Client: My target is a snake protein, von Willebrand factor A domain-containing protein 5A-like, or a portion of it: MSSVSLLMQKGSHARQRPVQKTAVLKSGTFEAREPEPSDAKEEESPLLKLVSLQNADGSWPHGSALATLLGLSEAEISDKAPAHVAPDIWATVLAILWLHLNAAEQKDEWELLEGKAVHWLQVNAGVQLAKCVKAGNAVLRSRVSRQVFEL

The starting design is a 69-residue minibinder: SPEARRARVRRMIRILARFLGSLEADLRRASEASGNPDSPRAMSPQDREILVPALAKADEILERIRALQ

The predicted pose of the binder on its target:
């Protein structure tokens, strides 16, 4: 009955269907990528997403990434910008207002970044800054003080 | 909670690292310009006014991180 022996080895070979289970364990190697759930959350948190967009000079670039984070379209942001204001000036004002509106309790975490951004705005926006802050508060339905921008 | 504390520390470390990277870029720009006083990229008095308080604030943030651990 050597055919039965061969079938028994096929049964042992069917044990290699647990190799598909090993393929599930390759899916289970998701756990090798498993940062703490808090780590994954932090990388995707709105605050960290906004921080990751900031340029080295302190400004925020306009674009789809910022718009998505604000919960607005690029068209809405562009349409509500004050006349003759550069898109990155407008974006930077909106980013700072967003931080105060949505991350006020974490201010000690981001205040250094705000300081650099406010300086950039003072240099680059000049007299336009006050109207940008007013318009930005209207857009975000926020009431952030002009003094945040050293006005 | 220990989990909330760890999450806060990680956020502060990431944000601080980004801020220090931007400060390094400013110092590199200033260093490149210092050998050429006619360079439009020379460090301005306004840039120095940012760097000094920024270093003080970075030290304050590091103290807060240390206190959370």
């Amino acid at each position: 009955m050597s055919s039965v022996s061969l079938l028994m080895q096929k049964g042992s070979h069917a044990r290699q269907r647990p190799v598909q289970k090993t393929a599930v364990l390759k899916s289970g190697t998701f756990e090798a990528r498993e940062p703490e759930p808090s780590d994954a959350k932090e990388e995707e948190s709105p605050l960290l997403k906004l921080v990751s967009l900031q340029n080295a000079d302190g400004s925020w670039p306009h674009g789809s990434a910022l718009a998505t984070l604000l919960g607005l379209s690029e068209a809405e942001i562009s349409d509500k910008a004050p006349a003759h204001v550069a898109p990155d000036i407008w974006a930077t004002v909106l980013a700072i207002l967003w931080l105060h509106l949505n991350a006020a309790e974490q201010k000690d975490e981001w205040e250094l970044l705000e300081g650099k951004a406010v300086h950039w705005l003072q240099v680059n926006a000049g007299v336009q800054l006050a109207k940008c802050v007013k318009a930005g508060n209207a857009v975000l339905r926020s009431r952030v003080s002009r003094q945040v921008f050293e006005l | 909670s220990p989990e909330a504390r760890r999450a806060r520390v990680r956020r502060m470390i990431r944000i601080l690292a980004r801020f220090l990277g931007s400060l390094e870029a400013d110092l590199r720009r200033a260093s490149e310009a210092s050998g050429n006083p006619d360079s439009p990229r020379a460090m301005s008095p306004q840039d120095r006014e940012i760097l000094v308080p920024a270093l003080a604030k970075a030290d304050e943030i590091l103290e807060r991180i240390r206190a959370l651990q």

What does the site look like?

Consultant: It is mostly helical. The binder's first helix lays I15 and F19 across a hydrophobic patch formed by target L48, V51, L112 and L113. Binder R8, R11 and R64 form salt bridges with an acidic cluster, target D108, E109 and E111, while binder D26 pairs with target K116. From the second helix, binder I50 meets target H119, and binder I61 meets target L112. All structures here are modeled, so every binding effect is a prediction rather than a measurement.

Client: Is the binder substitution R11Q predicted to leave binding intact?

Consultant: No, it impairs predicted binding. Arginine rests against target L48 and forms a salt bridge with target E109. Glutamine has no charge for that pairing, a plausible cause, but the mutant's placement is too uncertain to describe its contacts. The start remains the working design.

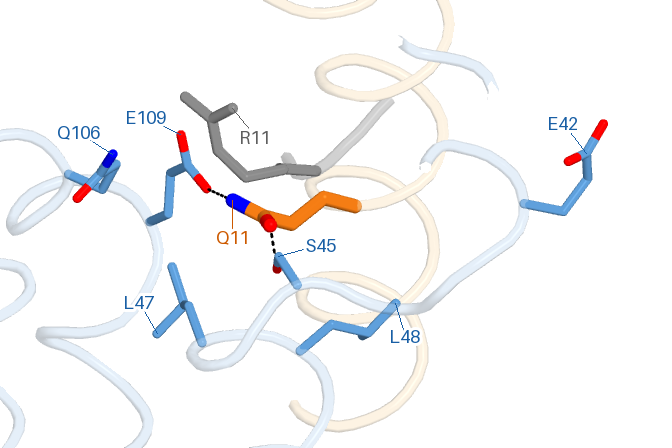
Binder R11Q near target L48 and E109, with the old side chain gray, the new one orange and target residues blue. In every panel, a dashed line is a polar contact in that particular model; the text follows the consensus of the predictions, so the two can differ.

Client: Suppose I say I50F would impair recognition of the target. True?

Consultant: Not true; predicted recognition improves greatly. Isoleucine reaches only target H119, whereas phenylalanine lies across target G115, K116 and H119. Glycine has no side chain, so it probably leaves room on the helix for a broad ring. Elsewhere, binder F19 gains contact with target K116, binder D47 hydrogen-bonds to target H119, and binder K57 pairs with target E111. I50F joins the working design.

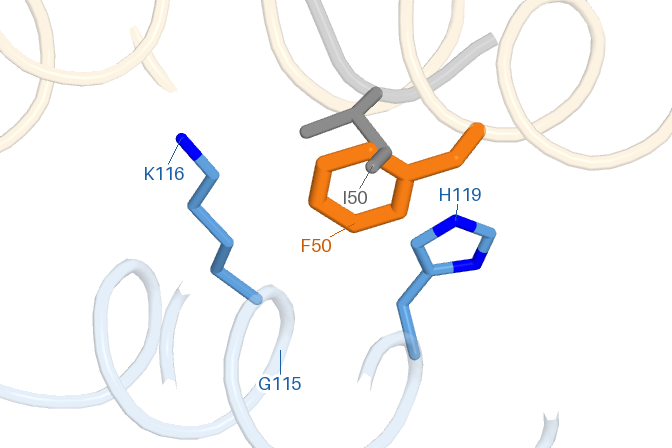
Binder I50F beside target G115, K116 and H119.

Client: Is the I13T mutant an improvement over the working design?

Consultant: No, its predicted binding is on par. The binder shifts, but neither side chain at this first-helix position keeps a contact with the target. I13 stays.

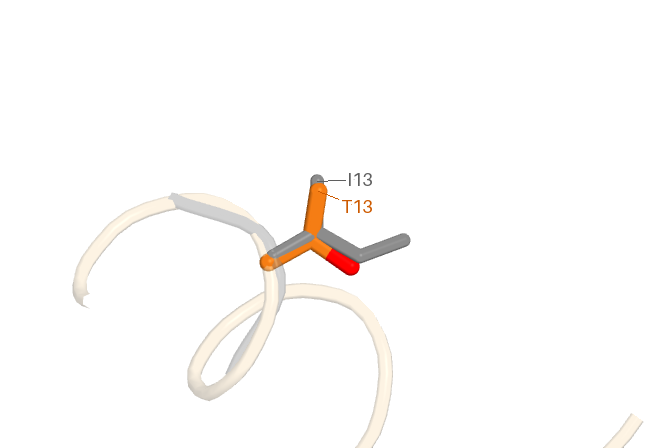
Binder I13T, with the old binder laid onto the new pose and no target residue close enough to draw.

Client: Does R11H preserve modeled binding?

Consultant: No, it is predicted to impair binding severely. Histidine still touches target L48, but a hydrogen bond replaces arginine's packing and salt bridge with target E109. The binder moves, and although its P53 meets target L112, its R8 loses target D108 and its I15 loses target V51 and L113. Together with R11Q, this suggests a need for a long, positive side chain. R11 stays.

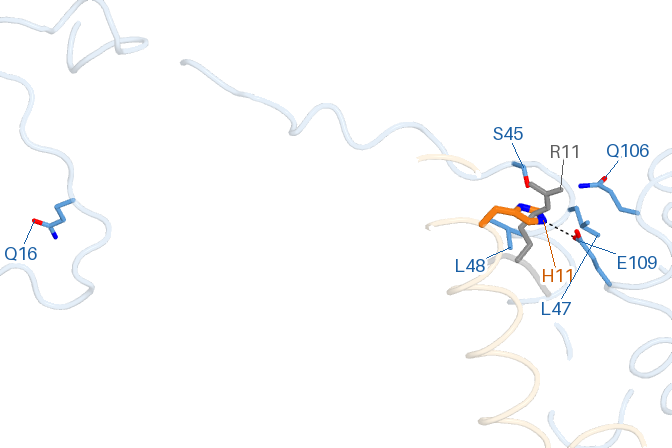
Binder R11H near target S45, L48 and E109.

Client: Would it be true to say E3S impairs recognition?

Consultant: No, predicted recognition stays steady. Glutamate, early in the first helix, has no lasting partner, while serine hydrogen-bonds to target E36. Such a bond may do little more than replace one with water. The substitution is not kept.

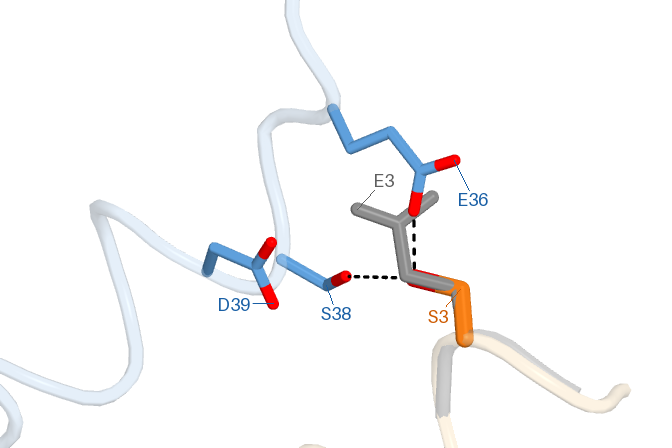
Binder E3S near target E36, S38 and D39, with the old binder overlaid on the new pose.

Client: Does I61Y improve on the working design?

Consultant: Yes, it is an improvement in predicted binding. Tyrosine keeps isoleucine's contact with target L112, extends against target E109 and hydrogen-bonds to that residue's backbone. Binder R8 also settles against target E109, and binder R64 bonds to the backbone of target D108. These gains seem to outweigh binder I15 leaving target L48 and binder K57 leaving target E111 and L112. I61Y is carried forward with I50F.

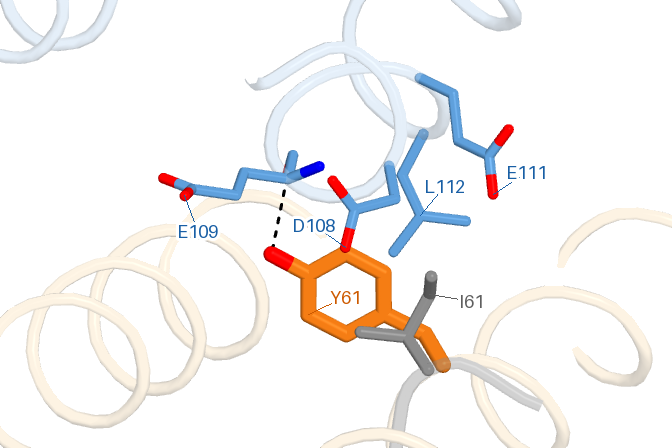
Binder I61Y beside target D108, E109, E111 and L112.

Client: Is binding expected to remain intact with R8K?

Consultant: Yes, it is essentially untouched in the prediction. Lysine reproduces arginine's salt bridges with target D108 and E109 and also lies against the latter. Either positive side chain appears to serve, and R8 stays.

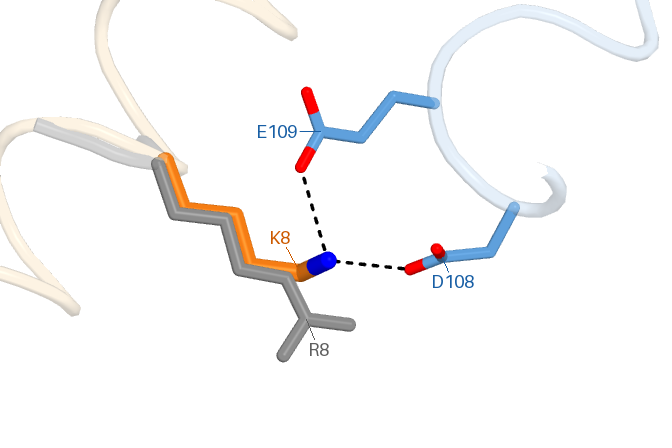
Binder R8K beside target D108 and E109.

Client: F19I would impair recognition: true or false?

Consultant: True, predicted recognition falls sharply. The phenylalanine ring spans target L112, L113 and K116, while isoleucine touches only L113. The binder repositions, and its R8 loses both salt bridges, despite new contacts from its R11 and R14. The smaller, branched side chain probably cannot fill the space that seats the first helix. F19 is retained.

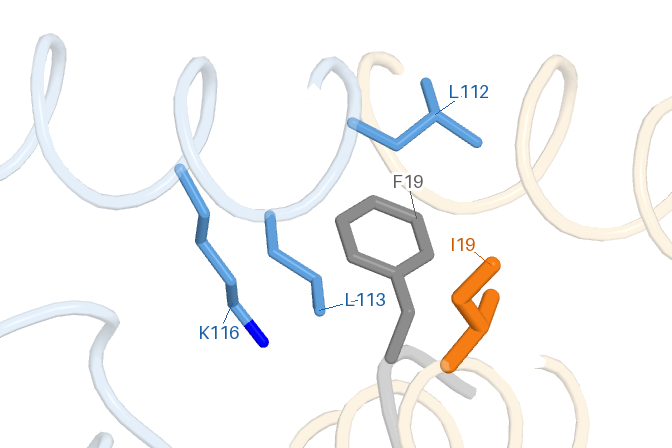
Binder F19I beside target L112, L113 and K116.

Client: Is R14K a step up from the working design?

Consultant: No, modeled binding is comparable. This first-helix arginine only grazes target E43, L48 and S52. Lysine makes a salt bridge with target E43, but an added ion pair need not bring a net benefit. R14 stays.

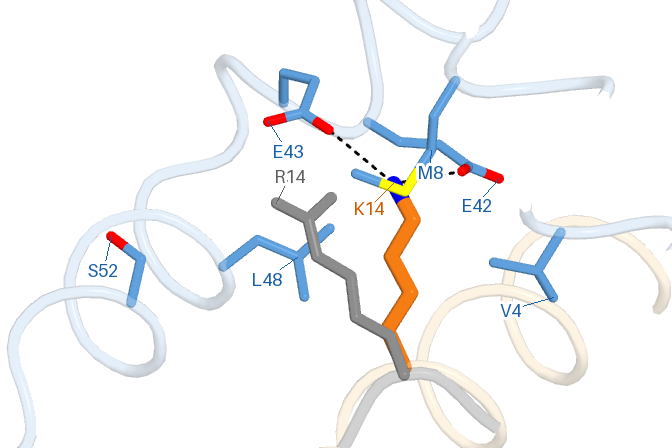
Binder R14K near target E43, L48 and S52.

Client: Does R8D leave predicted binding intact?

Consultant: No, computed binding is much worse. The salt bridges with target D108 and E109 disappear, and aspartate puts a negative charge close to the latter. Since lysine is tolerated here, charge is the likely explanation. The working design keeps R8.

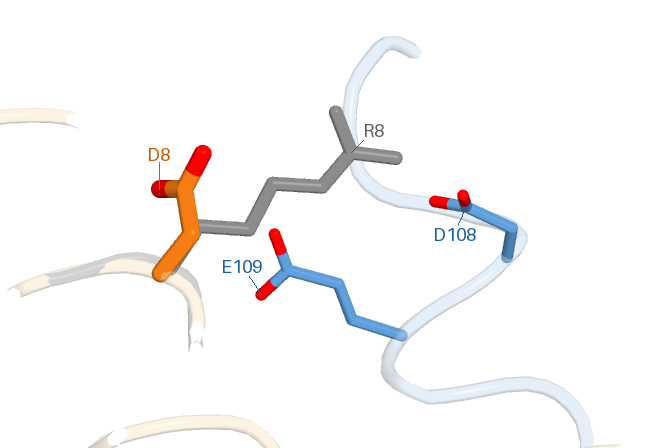
Binder R8D beside target D108 and E109.

Client: Take the claim that P40F would impair recognition. Does it hold?

Consultant: It does not; recognition is expected to improve. Neither residue at this binder loop position has a steady target contact, so direct contacts don't explain the gain. The pose changes: binder R14 hydrogen-bonds to target S52, and binder L23 meets target K116. Binder S22 trades its packing against target A56 and a backbone hydrogen bond with target K116 for a bond to the A56 backbone. Replacing a rigid proline may let the helices settle differently. P40F enters the working design.

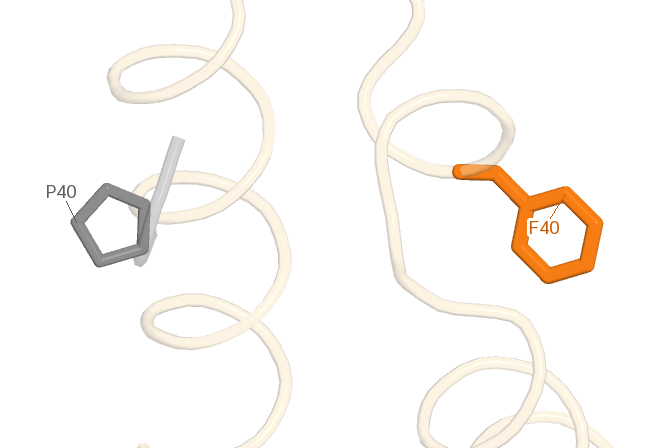
Binder P40F, with the old binder overlaid on the new pose and no target residue within drawing range.

Client: Is the I13L mutant better than that working design?

Consultant: No, the two are level in predicted binding. The pose shifts, but leucine, like isoleucine and threonine, finds no consistent partner on the target. I13 remains.

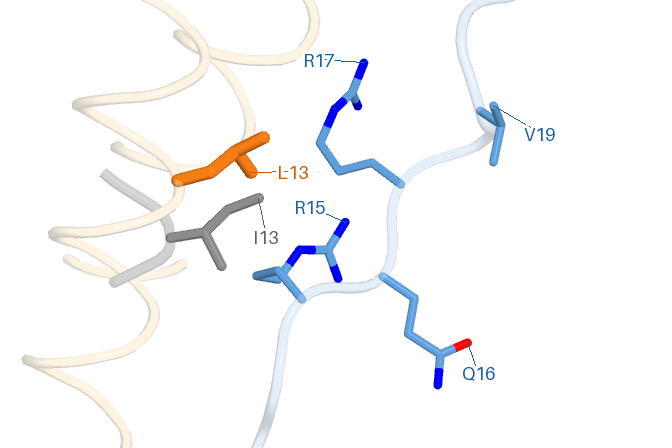
Binder I13L with target R15, Q16, R17 and V19.

Client: Does modeled binding hold up with Q69D?

Consultant: Yes, it is predicted to be virtually unchanged. This is the binder's C-terminal residue, and although the pose moves, neither glutamine nor aspartate steadily engages the target. Q69 stays.

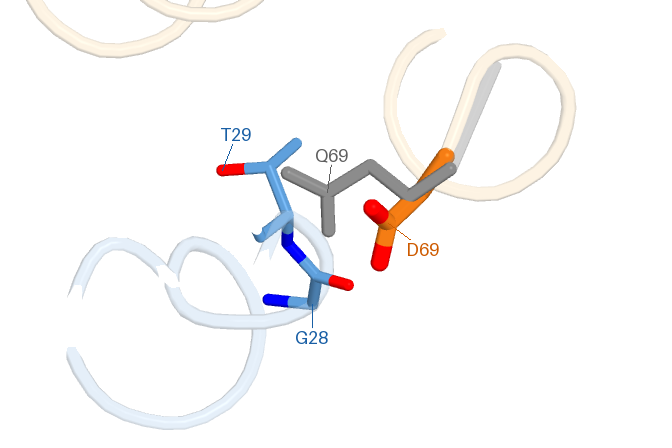
Binder Q69D with target G28 and T29, the old binder overlaid on the new pose.

Client: A17P would impair recognition. Is that so?

Consultant: Not so; computed recognition holds steady. Neither residue maintains a target contact. As the binder shifts, its S22 returns to its earlier contacts, its R14 loses the bond to target S52, and its Q46 meets target V123. Proline usually disrupts helices, so I would treat this tolerance within the first helix cautiously. A17 is retained.

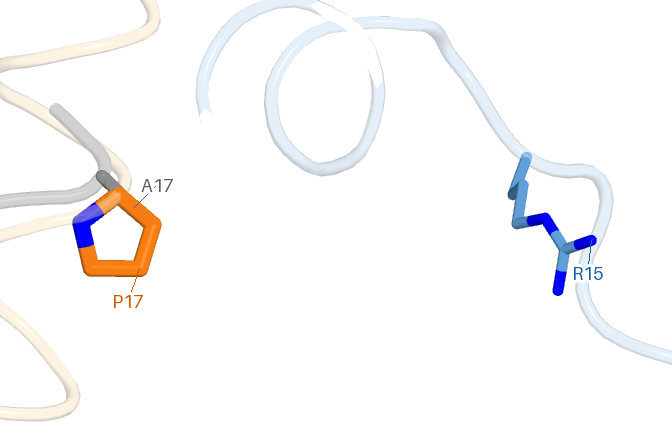
Binder A17P with target R15.

Client: Is Y61F an improvement over the working design?

Consultant: No, it is on par in predicted binding. Phenylalanine still lies against target E109 and L112 but lacks the hydroxyl that bonds to the target backbone. That suggests tyrosine's advantage over isoleucine comes mainly from its ring. Y61 stays.

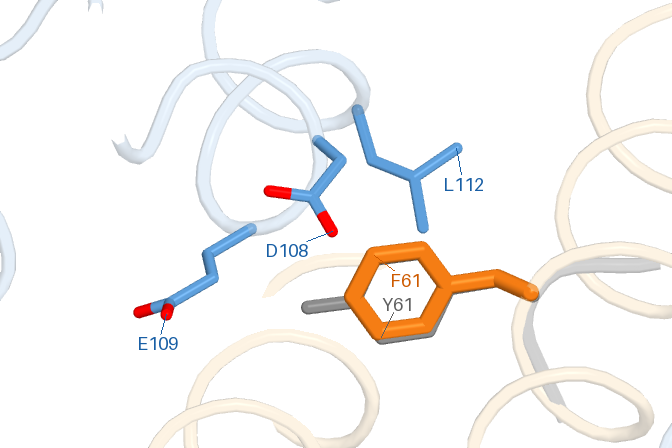
Binder Y61F near target D108, E109 and L112, with the old binder overlaid on the new pose.

Client: Is F50T expected to leave binding intact?

Consultant: No, it weakens predicted binding. Threonine keeps none of the ring's contacts with target G115, K116 and H119. The binder also moves, undoing the contact changes at its R14, S22 and L23 that accompany P40F. Both threonine and isoleucine seem too small to cover this surface. F50 stays.

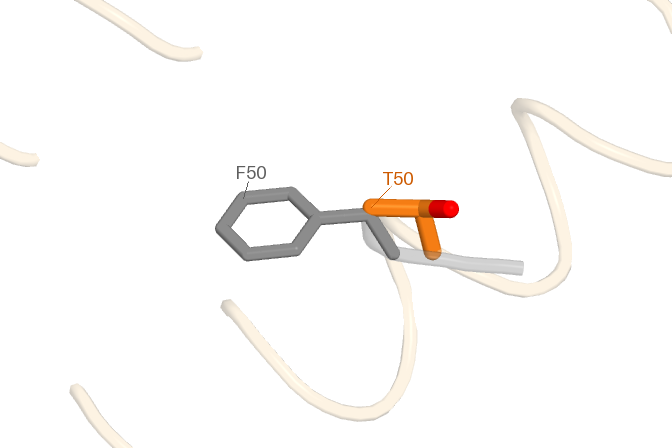
Binder F50T, with the old binder overlaid on the new pose and no target residue near enough to show.

Client: Which design comes out best overall?

Consultant: The one combining I50F, I61Y and P40F. It is predicted to bind far better than the start, and its interface is modeled with confidence. Its sequence is: SPEARRARVRRMIRILARFLGSLEADLRRASEASGNPDSFRAMSPQDREFLVPALAKADEYLERIRALQ

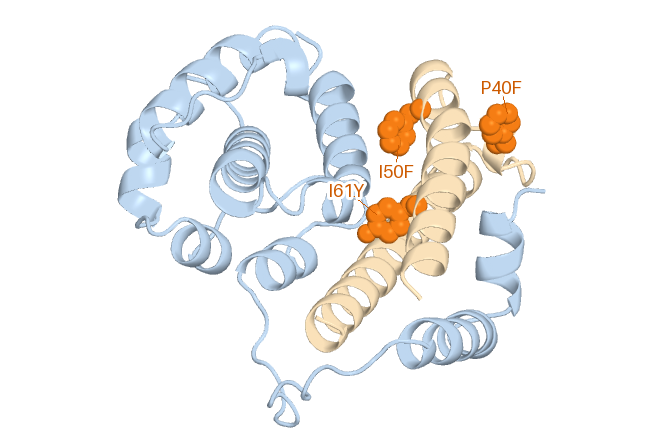
The whole final complex, with the target pale blue, the binder pale orange and the side chains from P40F, I50F and I61Y as orange spheres.

Client: So what does this target want from a binder?

Consultant: The predictions favor aromatic rings along the target helix running from E109 to H119: phenylalanine at binder positions 19 and 50, and tyrosine or phenylalanine at 61. They also favor positive charge facing target D108 and E109, with arginine or lysine at binder position 8 and arginine at 11. Phenylalanine is preferred to proline at binder loop position 40, apparently for indirect reasons.

Binder I15 supplies hydrophobic contact, binder R18 and S22 hydrogen bonds, and binder D26 and R64 salt bridges, though no mutant tests them. The substitutions at binder positions 3, 13, 14, 17 and 69 make little predicted difference. The models argue against giving the binder a negative charge at 8, glutamine or histidine at 11, or a smaller, branched side chain at 19 or 50.